Side-chain substitutions in a nanobody designed against TsaE

The target was TsaE, a tRNA threonylcarbamoyladenosine biosynthesis protein from Pseudomonadota: MVHSPDVTAVFSLPDEAATQLLGETLAPLLQPGLVIFLEGDLGAGKTTLSRAMIRALGHRGSVKSPTYSLVEVYVISSLYLYHFDFYRFESPEEFFDAGFDEYFNDSAICLVEWPERAQGCLPPPDLRLRLHHAGLGRILEAVADTPQGQACLNALIPAMGADNSSDTPAPR

The starting binder was this nanobody: EVQLQASGGGLVQAGGSLRLSCAASRSDFSIVYWGWYRQAPGKQRELVASIFDDGSTYYPDSVKGRFAISRDNAENTVYLQMNSLKPEDTAVYYCNTVDSNFKQFWGQGTQVTVSS

A model of the two together, with the target as the first chain:
Amino acid sequence: MVHSPDVTAVFSLPDEAATQLLGETLAPLLQPGLVIFLEGDLGAGKTTLSRAMIRALGHRGSVKSPTYSLVEVYVISSLYLYHFDFYRFESPEEFFDAGFDEYFNDSAICLVEWPERAQGCLPPPDLRLRLHHAGLGRILEAVADTPQGQACLNALIPAMGADNSSDTPAPR
Amino acid sequence: EVQLQASGGGLVQAGGSLRLSCAASRSDFSIVYWGWYRQAPGKQRELVASIFDDGSTYYPDSVKGRFAISRDNAENTVYLQMNSLKPEDTAVYYCNTVDSNFKQFWGQGTQVTVSS
Repeated sequence: MVHSPDVTAVFSLPDEAATQLLGETLAPLLQPGLVIFLEGDLGAGKTTLSRAMIRALGHRGSVKSPTYSLVEVYVISSLYLYHFDFYRFESPEEFFDAGFDEYFNDSAICLVEWPERAQGCLPPPDLRLRLHHAGLGRILEAVADTPQGQACLNALIPAMGADNSSDTPAPR
Repeated sequence: EVQLQASGGGLVQAGGSLRLSCAASRSDFSIVYWGWYRQAPGKQRELVASIFDDGSTYYPDSVKGRFAISRDNAENTVYLQMNSLKPEDTAVYYCNTVDSNFKQFWGQGTQVTVSS
């Protein structure tokens, strides 16, 4: 018995507004140094969630998809936020030549879409957000892998309320 | 109101197997998600398996390769096959579901105890 405890939650996201609200609620709970993996198929809402978080942290300009550039950088006051999209990622050489390993530091928040495409190059995440299609909406499974991710997720659950949380105990 | 009835828990020796099941009492709407969670005394609840309406599944590393989730859509039932059980698997196991209207429901839980 040597692995870190996992903290998990499931959120029902019936429409895009629900995905945006989750991102807006999560953003103020983020701390510098967090690595957040955004997982799910094309169109699952990863970019919608990322955009909501970036805007909620205070970014006022456009939020461009990093699909072509692999990363978009946001400076919000003294906070650096790096939004990665590895969908088009081709090789570990590209990762290290671009210096992406230096972006994962104690002063920054990293939002990483398609982290499985850069397997072997990335640090372990603090929080994994797994989005899955469900009719017109989405189901989000959140898994917190580190104490810092756990603190973030434990604060998110009550902020989203009982009807969007899986951590509510079974009915009496 | 949907009620979930979980069963199949019990006492088992390390290395043994158990099969949990959980049935929904109503099916007014399609089920789009089933999850199995566990909670040991003094610990937070953790996901151990999930399955979506398209059949895709997820397992954390602590149980991957030992646990298998499956569903029977006709019976609105989810199963968890637990193999190679360890004392660390001792917990109350809860089923959870989300329907096509995005309502979540939780079962009462079933105790699994793995003796060394």

Residues are numbered sequentially along each chain, not by an antibody scheme. All structures and binding outcomes here are predictions, with no experimental measurements behind them.

The site lay mainly across the target's β-strands, where nonpolar Val10, Ala134 and Ile139 adjoined charged Arg130 and Glu141. The nanobody gathered Tyr33, Phe52, Val98 and Phe102 around target Ile139, while its Tyr33 and Ser50 hydrogen-bonded to target Glu141. Each mutant was made from and compared with the template, the best design so far.

The first mutant, Tyr58→His in CDR2 with Phe102→Leu in CDR3, was about as likely to bind as the template, by the model. His58 still touched target Arg130 but lost the hydrogen bond to target Arg128. Leu102 kept only target Pro14 from the ring's broad footprint, though its new backbone hydrogen bond to target Ser12 may have compensated. The template stayed unchanged.

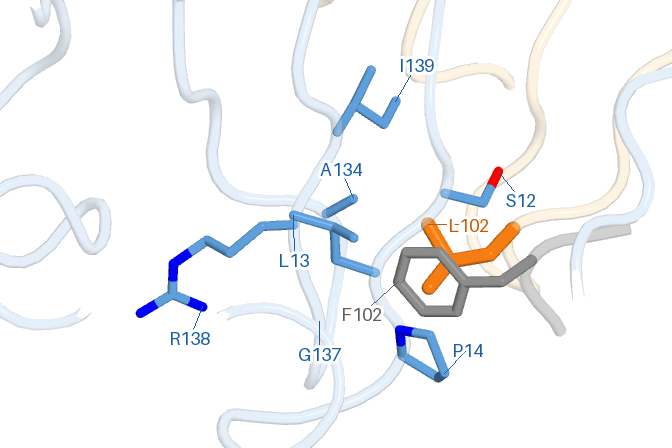
Phe102→Leu is shown with the old side chain gray, the new one orange, and target residues including Ser12, Pro14 and Ile139 blue. Each close-up shows one of several predicted models, with close polar atoms joined by dashes; the text goes by what most predictions agree on, which may be fewer bonds.

Val32→Asp in CDR1 with Phe102→Trp was predicted to be very harmful. Both original residues had touched target Ala134, and the mutant could not be placed reliably. Either a charge beside that nonpolar residue or an oversized ring could have been responsible.

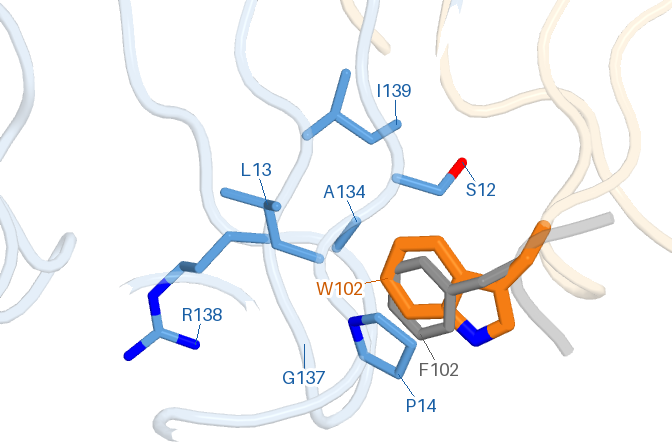
Phe102→Trp is shown near target Leu13, Pro14 and Ala134.

Phe52→Arg with Asp53→Leu, both in CDR2, made binding far less likely in the model. Phe52 had rested against target His132 and Ile139, whereas Asp53 only grazed target His133. No dependable complex emerged, and loss of the ring was the likelier, though unproven, cause.

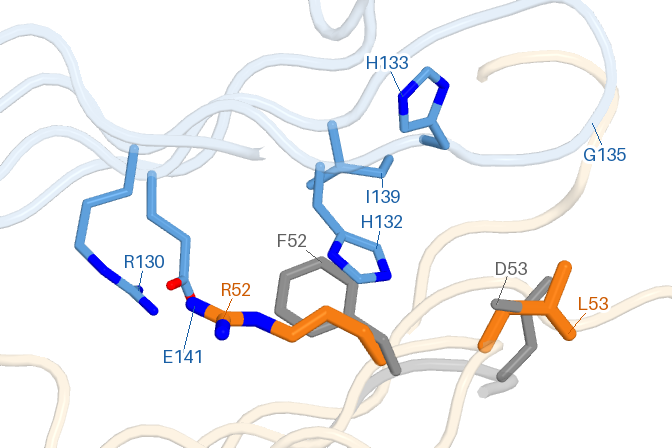
Phe52→Arg and Asp53→Leu are overlaid on the template's pose near target His132, His133 and Ile139.

Tyr58→Val with Phe102→Leu was predicted to be harmful, and left the binding geometry uncertain. Since Leu102 had been tolerated alongside His58, the difference pointed to valine, whose short, branched side chain perhaps fitted poorly against target Arg130.

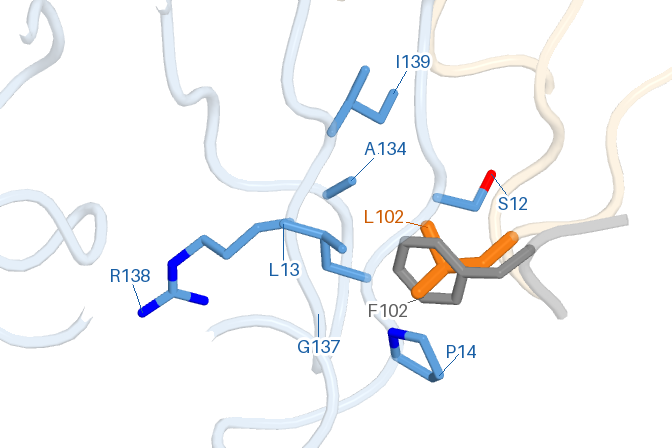
Phe102→Leu is shown beside target Ser12, Pro14 and Ala134.

With Ser50→Lys in CDR2, the nanobody was far less likely to bind, by the model. The serine had hydrogen-bonded to target Glu141. Lysine might seem a natural partner for glutamate, but no reliable arrangement was found, suggesting too little room for its long chain.

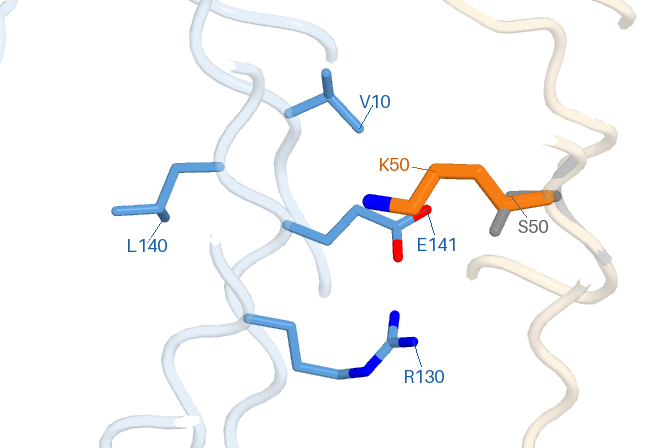
Ser50→Lys is overlaid on the template's pose near target Arg130 and Glu141.

Phe52→Val with Tyr58→Trp was predicted to be harmless, without displacing the template. Val52 retained target His132 but no longer reached Ile139, while Trp58 lost the bond to target Arg128 and lay against target Arg130 and Val143. Losses and gains may have balanced.

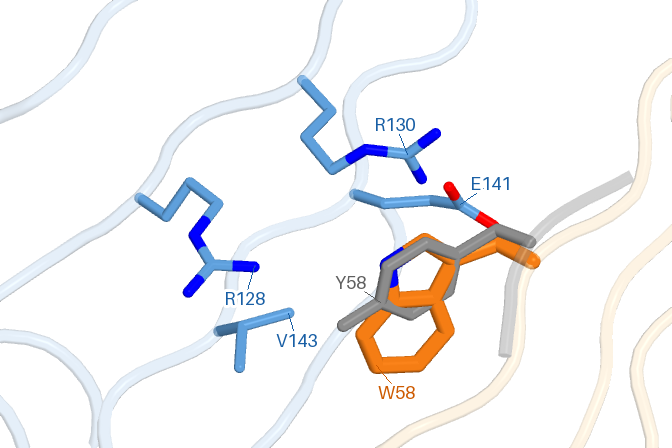
Tyr58→Trp is shown with target Arg128, Arg130 and Val143.

Val98→Ile with Lys103→Arg, both in CDR3, was predicted to be very helpful and became the template. Larger by one carbon, Ile98 touched target Val10 as well as Ile139, and the backbone of binder Thr57 gained a hydrogen bond to target Arg130. Neither residue at 103 made lasting contact. Better filling of the nonpolar surface was a plausible explanation, although the substitutions were not tested separately.

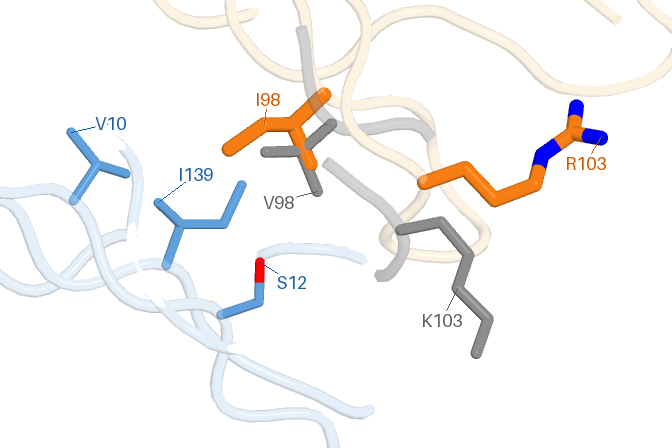
Val98→Ile and Lys103→Arg are shown with target Val10, Ser12 and Ile139.

Val32→Phe made binding more likely in the model and was carried forward. Valine had touched target Ala134 and Ile139, and the ring added Gly135, whose lack of a side chain may have allowed a close approach. Elsewhere, binder Tyr33 gained packing against target Ile139 and Glu141, while the Thr57 bond disappeared and Phe102 let go of target Ile139.

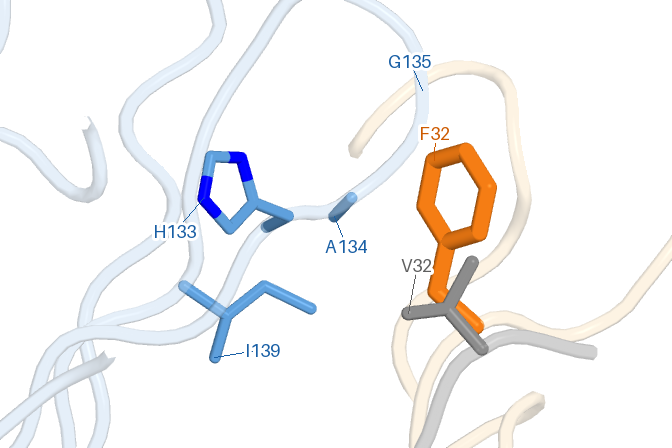
Val32→Phe is shown beside target Ala134, Gly135 and Ile139.

Phe32→Glu was predicted to be harmful. Glutamate kept target Ala134 but lost Gly135 and Ile139, and binder Tyr33 gave up its recent gains. A carboxylate probably shed water here without finding a partner to repay the cost.

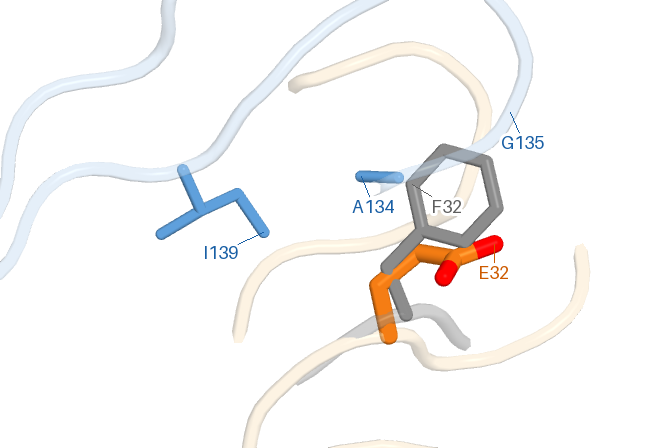
Phe32→Glu is shown with target Ala134, Gly135 and Ile139.

The mutant carrying Phe52→Leu and Tyr58→Glu was far less likely to bind, by the model, and had no trustworthy placement. It removed rings that had covered target Arg130, His132 and Ile139. Glu58 could have paired with the target's arginines, but might also have repelled target Glu141.

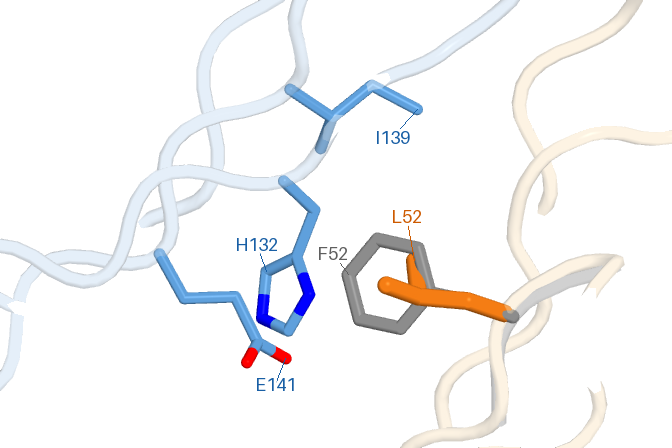
Phe52→Leu is overlaid on the template's pose near target His132, Ile139 and Glu141.

Ser56→Phe with Tyr58→Phe, both in CDR2, was predicted to be harmless but was not kept. Phe56 settled against target His132, which serine had scarcely reached. Phe58 stayed on target Arg130 but lost Val143 and, lacking a hydroxyl, the bond to Arg128.

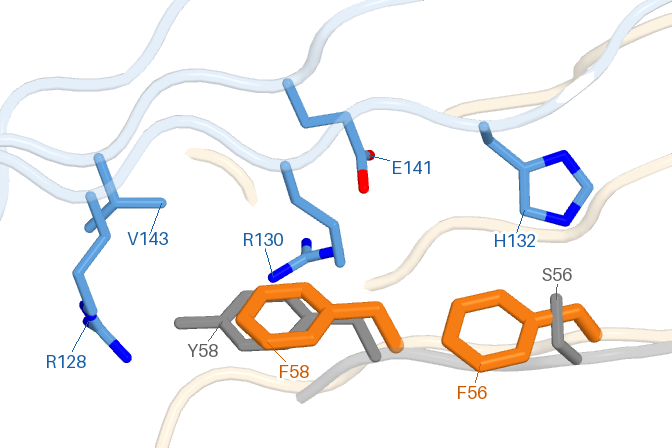
Ser56→Phe and Tyr58→Phe are shown with target Arg128, Arg130 and His132.

For Gln104→Phe in CDR3, the predicted effect was very harmful. The ring pressed against target Val10, Ser165 and Ser166, which glutamine had only brushed, but the nanobody shifted. Tyr33 lost its hydrogen bond to target Glu141, and binder Asp54 and Asp61 approached target Asp41 and Asp6, respectively. Local packing apparently came at the price of a disturbed core and charge repulsion.

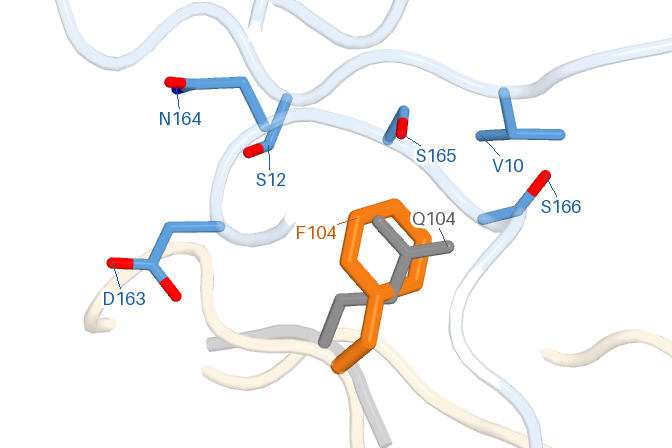
Gln104→Phe is shown near target Val10, Ser165 and Ser166.

Tyr58→Phe with the CDR3 substitution Phe105→Arg left binding about equally likely in the model, so the template stood. Phe58 touched target Arg128 without hydrogen-bonding to it. Arg105 lay against target Asp167 as phenylalanine had, with no evident reward for the opposite charges.

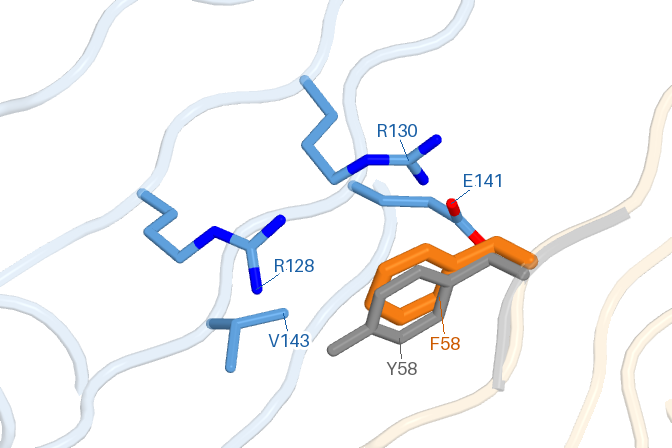
Tyr58→Phe is shown beside target Arg128, Arg130 and Val143.

Phe32→Leu was predicted to be harmless, though Phe32 remained in the template. Like glutamate, leucine kept only target Ala134, so contacts at this position did not explain their different outcomes. A sizeable nonpolar side chain seemed to matter more than the ring itself.

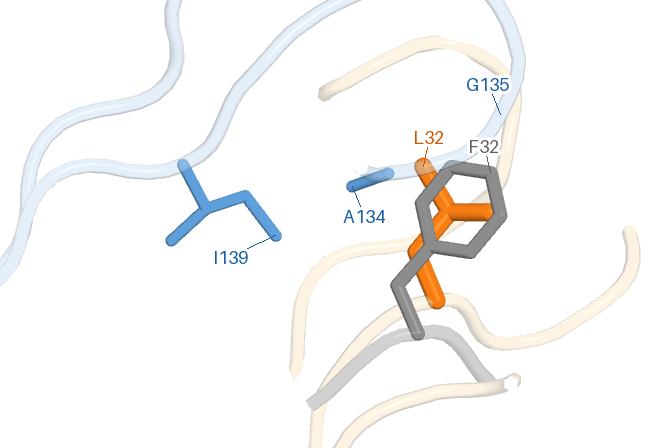
Phe32→Leu is shown with target Ala134, Gly135 and Ile139.

By the model, Ile98→Met with Phe102→Leu made binding far less likely, and no reliable complex formed. Leu102 had been tolerated in an earlier background, so flexible methionine may have poorly replaced isoleucine over target Val10 and Ile139. A joint effect was also possible.

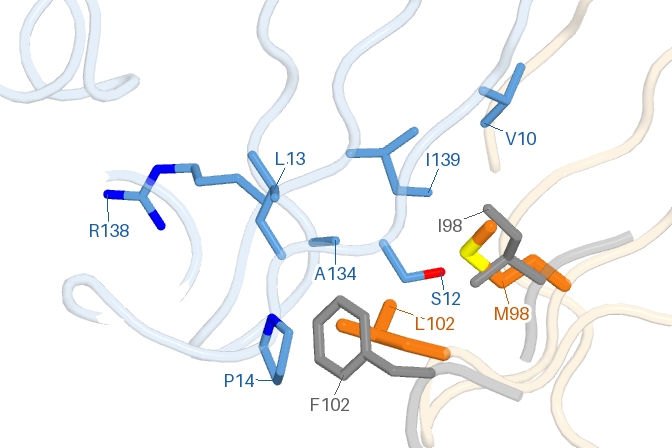
Ile98→Met and Phe102→Leu are shown near target Val10, Pro14 and Ile139.

Phe102→Val with Phe105→Tyr was predicted to be very harmful, and the mutant's position was unresolved. Phe102 had bridged target residues 12–14 and target Ala134 and Gly137. Valine was probably too short for that span, although its effect was not isolated.

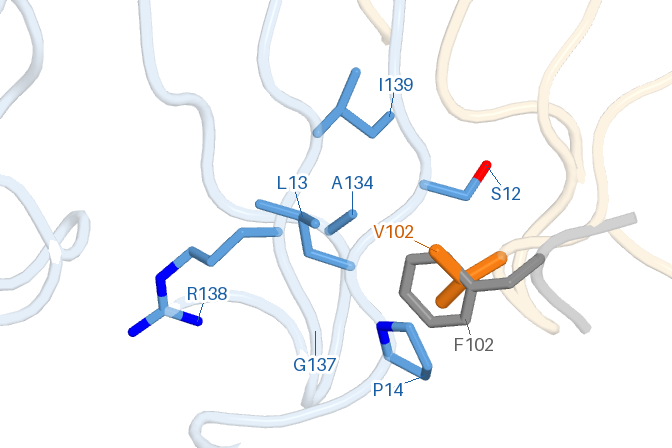
Phe102→Val is shown with target Ser12, Pro14, Ala134 and Gly137.

Tyr58→Asn with Phe105→Tyr was predicted to be helpful, and both were retained. Asn58 stayed against target Arg130, gave up Arg128 and Val143, and hydrogen-bonded to target Glu141, a good partner for an amide. Tyr105 only skimmed target Ser166 and Asp167. The new bond offered a reasonable explanation, but the gain belonged to the pair.

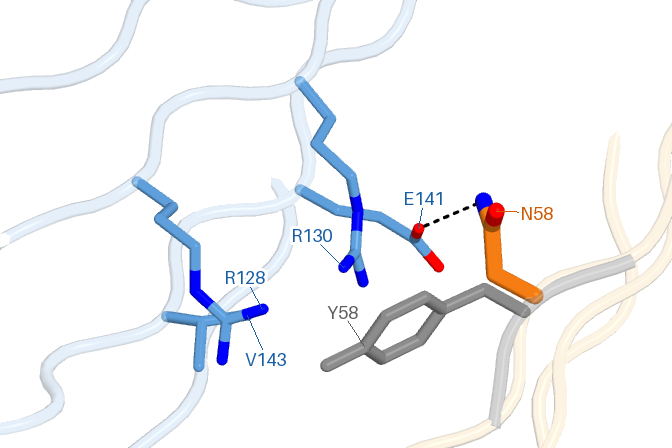
Tyr58→Asn is shown beside target Arg128, Arg130 and Glu141.

The best design overall carried Val32→Phe, Tyr58→Asn, Val98→Ile, Lys103→Arg and Phe105→Tyr. By the model it was far more likely to bind than the starting nanobody, and its interface was predicted with confidence.

Its sequence was: EVQLQASGGGLVQAGGSLRLSCAASRSDFSIFYWGWYRQAPGKQRELVASIFDDGSTNYPDSVKGRFAISRDNAENTVYLQMNSLKPEDTAVYYCNTIDSNFRQYWGQGTQVTVSS

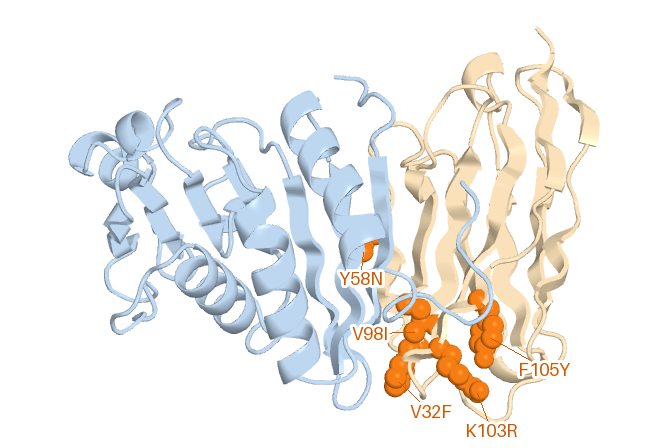
The final complex is shown with the target pale blue, the binder pale orange, and side chains that differ from the start as orange spheres.

The predictions favored a binder that covered the target's nonpolar patch around Ala134 and Ile139, using phenylalanine or leucine at 32, isoleucine at 98, and phenylalanine at 52 and 102. Around target Glu141 they favored neutral hydrogen-bond donors: Tyr33, a small Ser50 and Asn58. Position 58 also accepted several aromatic residues, and its bond to target Arg128 was dispensable. They disfavored negative charge at 32, lysine at 50, valine at 58 and phenylalanine at 104. Less certainly, since the evidence came from paired substitutions, they also disfavored charge at 52 or 58, methionine at 98, and valine or tryptophan at 102.